Antibody Fv design against a methylated-DNA--[protein]-cysteine S-methyltransferase

The target is a methylated-DNA--[protein]-cysteine S-methyltransferase from Armatimonadota, or possibly one domain of it. The site is mostly helical and mixes hydrophobic side chains with charged ones.

Target: MDELWELVKKIPRGRVAAYGALGAALSRPVSGYLVGRMMANCPPDVPWWRVVDRHGKMVVAKRDPVAAETQRRRLENEKTEMADEDTVSPSAFIDPDLL

Starting Fv: VH: QVQLQQSGAELVKPGASVKISCKASGYTFASYVMNWVKQRPGKGLEWIGQILPKEDIKNYNGKFKGKATLTADKSSSTAYMQFSSLTSEDSAVYFCARILVGFSHYLDYWGQGTTLTVSS VL: DIQMTQTTSSLSASLGDRVSISCRASQDIGKNLNWYQQKPDGTVKLLIHYADQLHSGVPSRFSGSGFGTDYSLTITNLEQEDIATYFCQQVQFTLFTFGAGTKLEIK

Co-folded model of the target and the binder:
């Protein structure tokens, strides 16, 4: 758990990482699905809004409009490159293995 | 310790307005989504809506749009729910309860409830 | 809109019993289900999230199970303090719909 939070904290402002890439970068690798499950317990000081799916989509949008709007606004404030209104640009992704 | 302290019981007439408060302590108020829940006697729980104080982002159950207004005051760590045009159907216990904004979707701390009675 | 059904509105059991409370969703909610306890004095506490994840400080005699549309809360070694109403809640879809509740009484 703590390793994941420290890894997410290293994602720079204006950049994002995919669930699967984060899972693969852990010392004991896990699936992107399991990363998503672990993020449900994310501490408040972790920049959770910098985590998106591999297509740049904000997964929370399907069930939590407040979380989705929060994520969108925080990414916008960080000047994250967007491919469209709801999709983060491939150019904004970082490889967590390089953090 | 995390606490959500709600304002006291209200007895009001039909057509009036009321504002219920929920004062938070023991955590970073602005980073949690405050939720409001209605419980009528002998009935289940009904989600009213939520507010994230940091960004002032709100979402309402459509049933309560135009009836309930959610606000928050970050400086006093207090969330508010205001009702207008009250009817006897609004008589209920109202709870505030928090969710950490993001991927968490469980109400881990609840206020003690505020009883609202709308009586002619 | 999604409906959450707790078909048993009231349940009686004896101290030391094992009881189970059912909750059914009108569609698949992917284990995105919480359980809450409301004591007779009206106080509400979270017991379980994600169908089977025990919340911190909740006694281990409480457990949850289920997937898809069918879920249950199980209490073993029933104690006097377990007199309460138990609510399920789905959090897969917006509105975060609650069940109508199951009141547990001890004979």
């Amino acid at each position: 758990m703590d390793e994941l939070w420290e890894l997410v904290k290293k994602i720079p402002r204006g950049r994002v990482a995919a669930y699967g890439a984060l899972g693969a970068a852990l010392s004991r690798p896990v699936s992107g699905y399991l990363v998503g499950r672990m993020m449900a317990n994310c501490p408040p000081d972790v920049p959770w809004w910098r985590v998106v799916d591999r297509h740049g989509k904000m997964v929370v949008a399907k069930r939590d409009p407040v979380a989705a709007e929060t994520q969108r606004r925080r990414l916008e404030n960080e000047k994250t490159e967007m491919a469209d209104e709801d999709t983060v640009s491939p150019s904004a992704f970082i490889d967590p293995d390089l953090l | 310790q995390v606490q959500l302290q709600q304002s006291g019981a209200e007895l009001v007439k039909p057509g009036a307005s009321v504002k219920i408060s929920c004062k938070a302590s023991g955590y970073t108020f602005a980073s949690y989504v405050m939720n409001w829940v209605k419980q009528r006697p002998g009935k289940g729980l009904e989600w009213i809506g939520q507010i994230l104080p940091k960004e002032d982002i709100k979402n309402y159950n459509g049933k309560f749009k135009g009836k309930a207004t959610l606000t928050a005051d970050k400086s006093s760590s207090t969330a508010y729910m205001q009702f207008s045009s009250l009817t006897s159907e609004d008589s209920a216990v109202y709870f505030c309860a928090r969710i950490l904004v993001g991927f968490s979707h469980y109400l881990d701390y609840w206020g003690q409830g505020t009883t609202l009675t709308v009586s002619s | 809109d999604i409906q959450m059904t707790q078909t048993t509105s009231s349940l009686s059991a004896s101290l030391g019993d094992r009881v189970s409370i059912s909750c059914r969703a009108s569609q698949d909610i992917g284990k995105n289900l919480n359980w809450y306890q409301q004591k007779p004095d009206g106080t509400v506490k979270l017991l379980i999230h994600y169908a089977d994840q025990l919340h911190s400080g909740v006694p281990s005699r409480f457990s949850g199970s289920g997937f898809g549309t069918d879920y249950s809360l199980t209490i073993t070694n029933l104690e006097q303090e377990d007199i309460a109403t138990y609510f399920c809640q789905q959090v897969q879809f917006t509105l975060f719909t609650f069940g109508a509740g199951t009141k547990l009484e001890i004979k």

Antibody residues are marked HC (heavy chain) or LC (light chain), and unmarked residues are the target's. Numbering runs sequentially along each chain. All structures and binding outcomes here come from prediction, not measurement. Each variant is built on and compared with the parent sequence, the best design up to that point.

In the HC F103L + LC Y50W + LC T94L variant, predicted recognition of the target is poorer than in the parent sequence. Leucine at HC 103 in CDR-H3 still meets Y19, M39 and V60 but loses W48. Tryptophan at LC 50 in CDR-L2 lies against R37 without the tyrosine's hydrogen bonds to Y33 and R37, while LC 94 stays on P65. Either loss could be responsible, and the swaps are dropped.

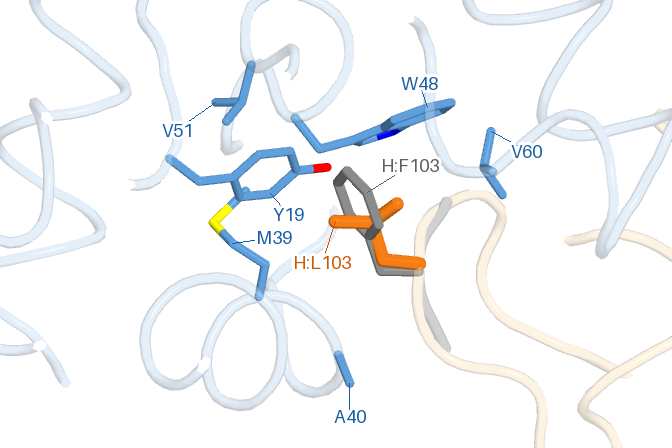
HC F103L among Y19, M39, W48 and V60, with the old side chain gray, the new one orange and target residues blue. The close-ups each come from a single predicted structure, whose polar contacts are dashed; some don't hold up in repeat predictions, and the text doesn't count them.

Predicted binding with LC T94S holds, and the parent sequence stays. The CDR-L3 threonine rests on P65, whereas serine, a methyl group smaller, only grazes P65 and R63. That packing appears to contribute little.

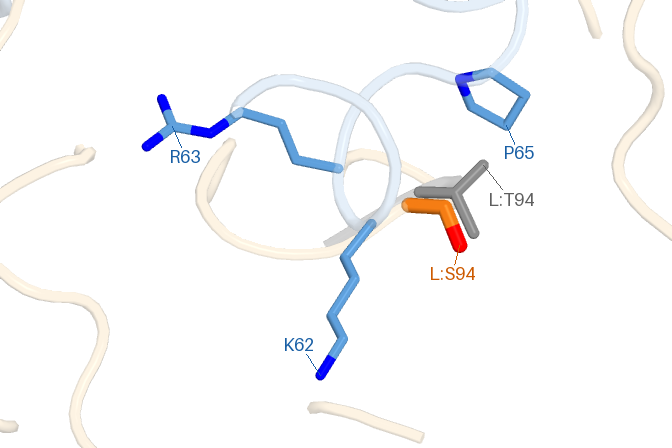
LC T94S beside K62, R63 and P65.

For HC I57D + HC Y106E + LC F93Y, computed affinity falls, so the variant is set aside. In CDR-H2, HC I57 lies across V66, E69, T70 and R73. Aspartate instead forms salt bridges with R73 and R74 and a hydrogen bond to N77, in a different pose. HC 106 loses its hydrogen bond to N41, and LC 93 remains peripheral. New charge pairs do not guarantee a better interface.

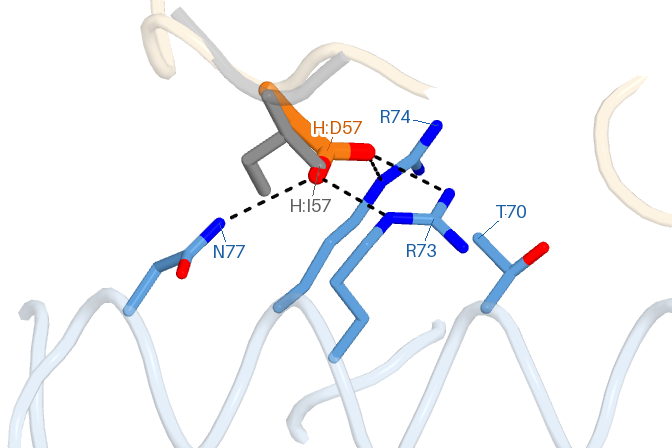
HC I57D near R73, R74 and N77, with the old binder laid onto the new pose.

With HC I57F + LC V91E, modelled recognition is far poorer, and the pair is discarded. No reliable pose emerges, so new contacts cannot be read. A ring may be too bulky for the isoleucine's place on the helix, or glutamate may fit badly in CDR-L3, where valine only brushes R63.

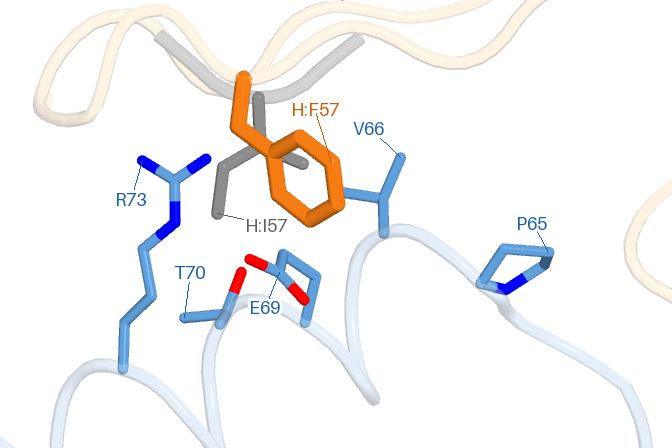
HC I57F near V66, E69, T70 and R73, laid onto the parent's pose.

Predicted binding with HC S31D + LC F96W improves, giving a new parent sequence. In CDR-L3, phenylalanine hardly reaches R63, but tryptophan lies against R63 and D64 and hydrogen-bonds to the R63 backbone, as its ring NH allows. LC T94 also gains a backbone hydrogen bond with K62. HC 31 in CDR-H1 goes from no steady contact to skimming P44, so tryptophan is the likelier contributor, though it is not tested alone.

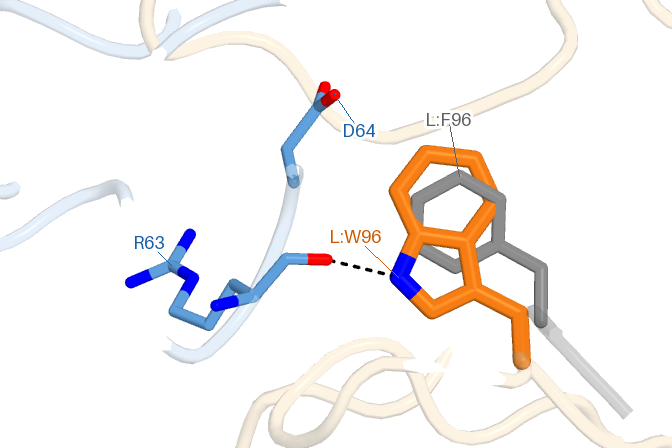
LC F96W beside R63 and D64.

For HC Y106R, predicted affinity rises, and the swap is kept. This CDR-H3 arginine preserves the tyrosine's hydrogen bond to N41 and adds one to the A40 backbone, while HC S104 loses its own bond to A40. A long, flexible donor plausibly serves both neighbors better.

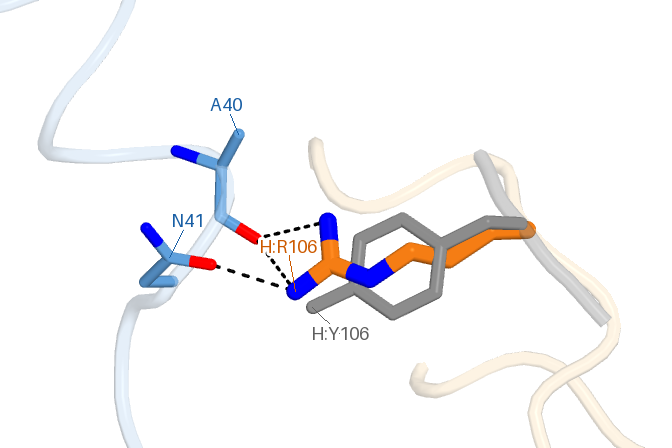
HC Y106R beside A40 and N41.

In the HC I57Q + LC Y50D variant, computed recognition is much poorer, and the parent sequence stands. Glutamine retains V66, E69 and R73 but loses T70. Aspartate trades the tyrosine's hydrogen bond to Y33 and packing on R37 for a backbone hydrogen bond to R37. It makes no salt bridge, perhaps being too short.

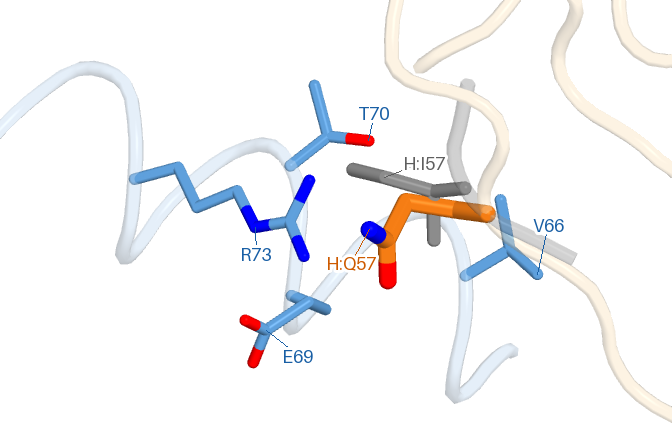
HC I57Q near V66, E69, T70 and R73.

Modelled binding with HC V101M + LC N32W worsens sharply, and neither swap is retained. In CDR-H3, valine touches both W48 and T70, but methionine keeps only W48. In CDR-L1, tryptophan replaces a hydrogen bond to R63 with packing. LC Q92 gains a hydrogen bond to R63 as LC V91 loses one. Either larger side chain may disturb a close fit.

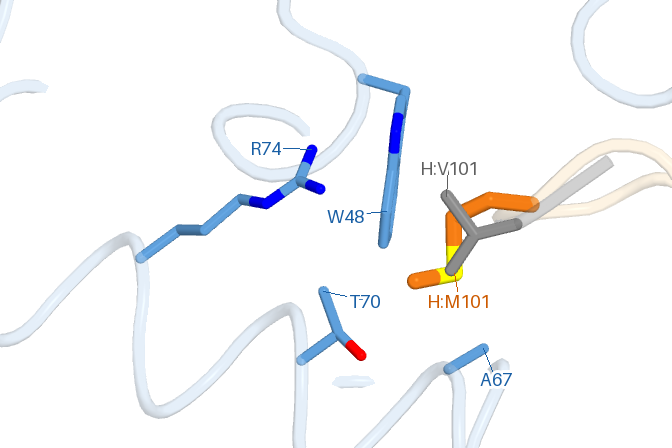
HC V101M near W48, A67, T70 and R74.

For HC L52Y + LC N32Y, expected affinity rises, and both swaps carry forward. In CDR-H2, leucine contacts T70, while tyrosine covers V66 as well and hydrogen-bonds to R74. LC Y32 lies against R63 in place of asparagine's hydrogen bond, and aromatic rings generally suit arginine's flat end. Nearby, the HC E55 salt bridge moves from R74 to R73, HC H105 shifts from D64 to V60, and HC D31 settles on P44.

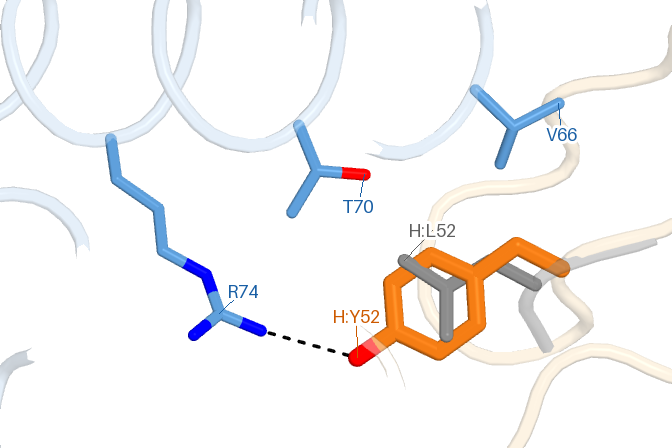
HC L52Y beside V66, T70 and R74.

In the HC E55Q + HC I57N variant, predicted recognition is far poorer, so the parent sequence is unchanged. These CDR-H2 swaps remove the charge that pairs with R73 and the hydrophobic side chain on V66, E69 and R73. The model finds no dependable pose, possibly because both grips on this helix weaken together.

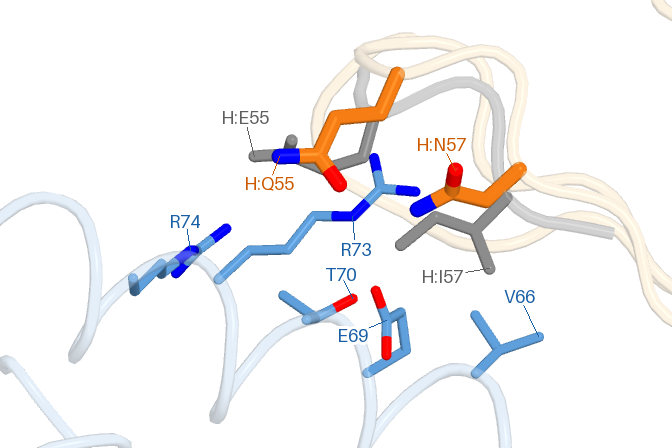
HC E55Q + HC I57N near V66, E69, R73 and R74, laid onto the parent's pose.

Computed binding with HC E55Q + HC R106V worsens greatly, and the variant is dropped. Glutamine cannot make the salt bridge to R73, and valine's side chain cannot hydrogen-bond to A40 or N41. The pose is again uncertain. The shared HC E55Q is suspect, but its partner swaps could also explain both results.

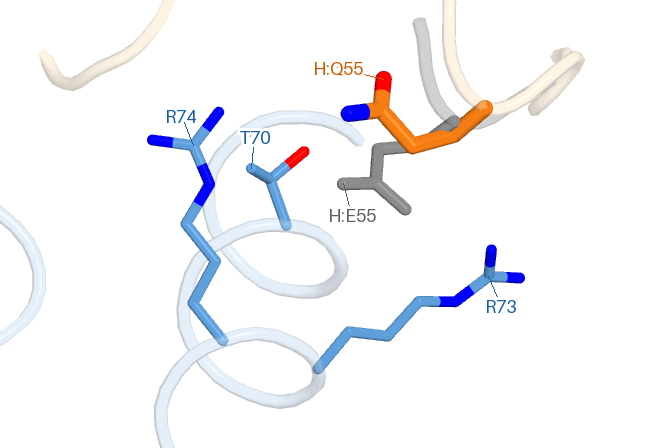
HC E55Q near T70, R73 and R74, laid onto the parent's pose.

For LC Y32F, predicted affinity stays level, and tyrosine remains. Both rings lie against R63, which suggests that the hydroxyl is dispensable.

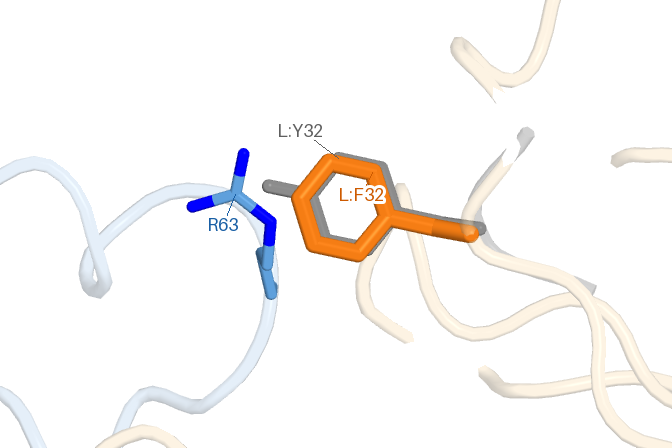
LC Y32F beside R63.

In the HC E55Y variant, modelled recognition is poorer, so glutamate stays. Tyrosine keeps the backbone hydrogen bond to R73 and contacts T70, R73 and R74, but gives up the salt bridge. Elsewhere, HC D31 leaves P44, HC H105 leaves V60, and R37 pairs with LC D52 while nearing the like-charged LC K31. This lone swap suggests that negative charge is worth more than added packing here.

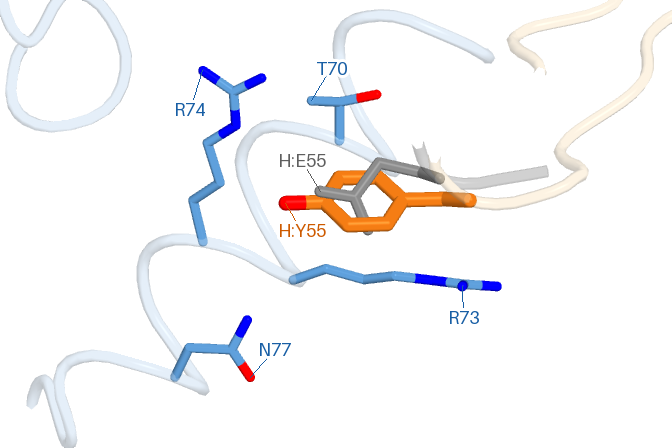
HC E55Y near T70, R73, R74 and N77.

Predicted binding with HC H105L + LC Q53E + LC F93D improves, and this becomes the parent sequence. In CDR-H3, histidine contacts V60 and R63, whereas leucine contacts R63 and D64. In CDR-L2, glutamate turns a glancing contact with R37 into a salt bridge. LC 93 still only skirts K62 and R63, though a negative charge may suit them. LC Q92 gains a backbone hydrogen bond to R63, while LC T94 loses its bond with K62 and LC W96 its packing on R63. The salt bridge is a plausible cause, but no swap is isolated.

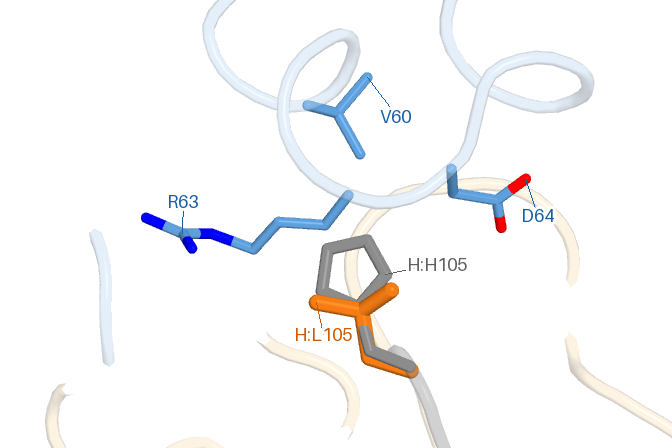
HC H105L near V60, R63 and D64.

For HC Q50W + HC Y52I + LC Y50E, computed affinity falls steeply, and the swaps are rejected. No trustworthy pose results. Tryptophan may crowd V66, which the CDR-H2 glutamine already touches, and removing the tyrosines removes the groups that hydrogen-bond to R74 and Y33.

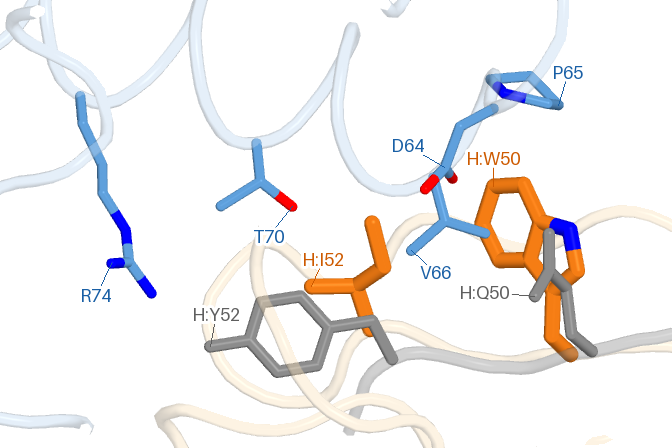
HC Q50W + HC Y52I near P65, V66, T70 and R74.

In the HC V33D + LC E53N + LC D93T variant, predicted recognition is much poorer, and the parent sequence is retained. Without a reliable pose, the cause is open. The swaps put a charge where a CDR-H1 valine meets hydrophobic V66, remove the salt-bridge partner of R37, and neutralize a position near K62 and R63.

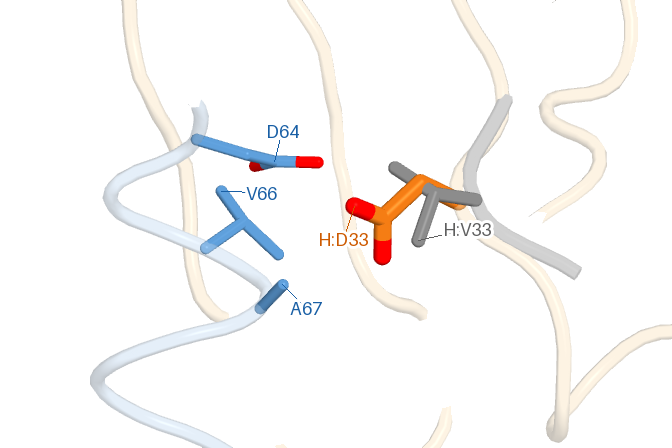
HC V33D near D64, V66 and A67, laid onto the parent's pose.

The best design overall carries HC S31D + L52Y + H105L + Y106R and LC N32Y + Q53E + F93D + F96W. It is predicted to bind far better than the starting Fv, with a confidently modelled interface.

Final Fv: VH: QVQLQQSGAELVKPGASVKISCKASGYTFADYVMNWVKQRPGKGLEWIGQIYPKEDIKNYNGKFKGKATLTADKSSSTAYMQFSSLTSEDSAVYFCARILVGFSLRLDYWGQGTTLTVSS VL: DIQMTQTTSSLSASLGDRVSISCRASQDIGKYLNWYQQKPDGTVKLLIHYADELHSGVPSRFSGSGFGTDYSLTITNLEQEDIATYFCQQVQDTLWTFGAGTKLEIK

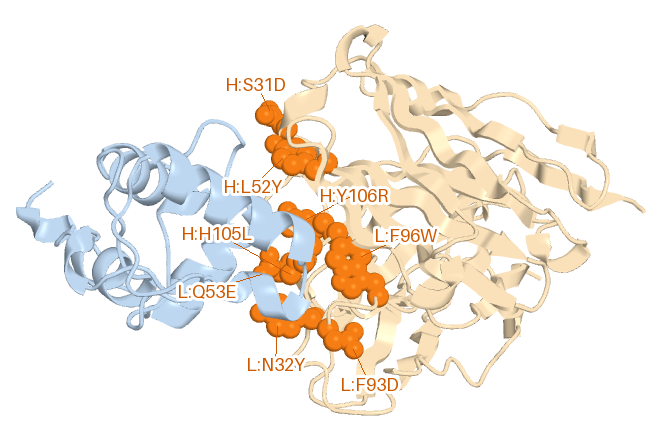
The final complex, with the target pale blue, the binder pale orange and side chains that differ from the start as orange spheres.

The predictions favor hydrophobic cover with well-placed polar partners. On the helix bearing V66 to R74, that means valine at HC 33, tyrosine at HC 52, isoleucine at HC 57 and glutamate at HC 55 facing R73. In CDR-H3, they favor HC V101 and HC F103 against W48, and arginine at HC 106 for A40 and N41. Around R63 and D64, the preferred set is tyrosine or phenylalanine at LC 32, tryptophan at LC 96 and leucine at HC 105. R37 is met by the ring of LC Y50 and the charge of LC E53. LC 94 accepts threonine or serine.

The predictions disfavor removing the charge at HC 55. Every variant replacing HC I57 or LC Y50 also fares worse, as do those with a bulkier HC 50 or HC 101 or a charged HC 33. Those swaps all come in combination, so they are weaker guides than the single swaps at HC 55 and HC 106.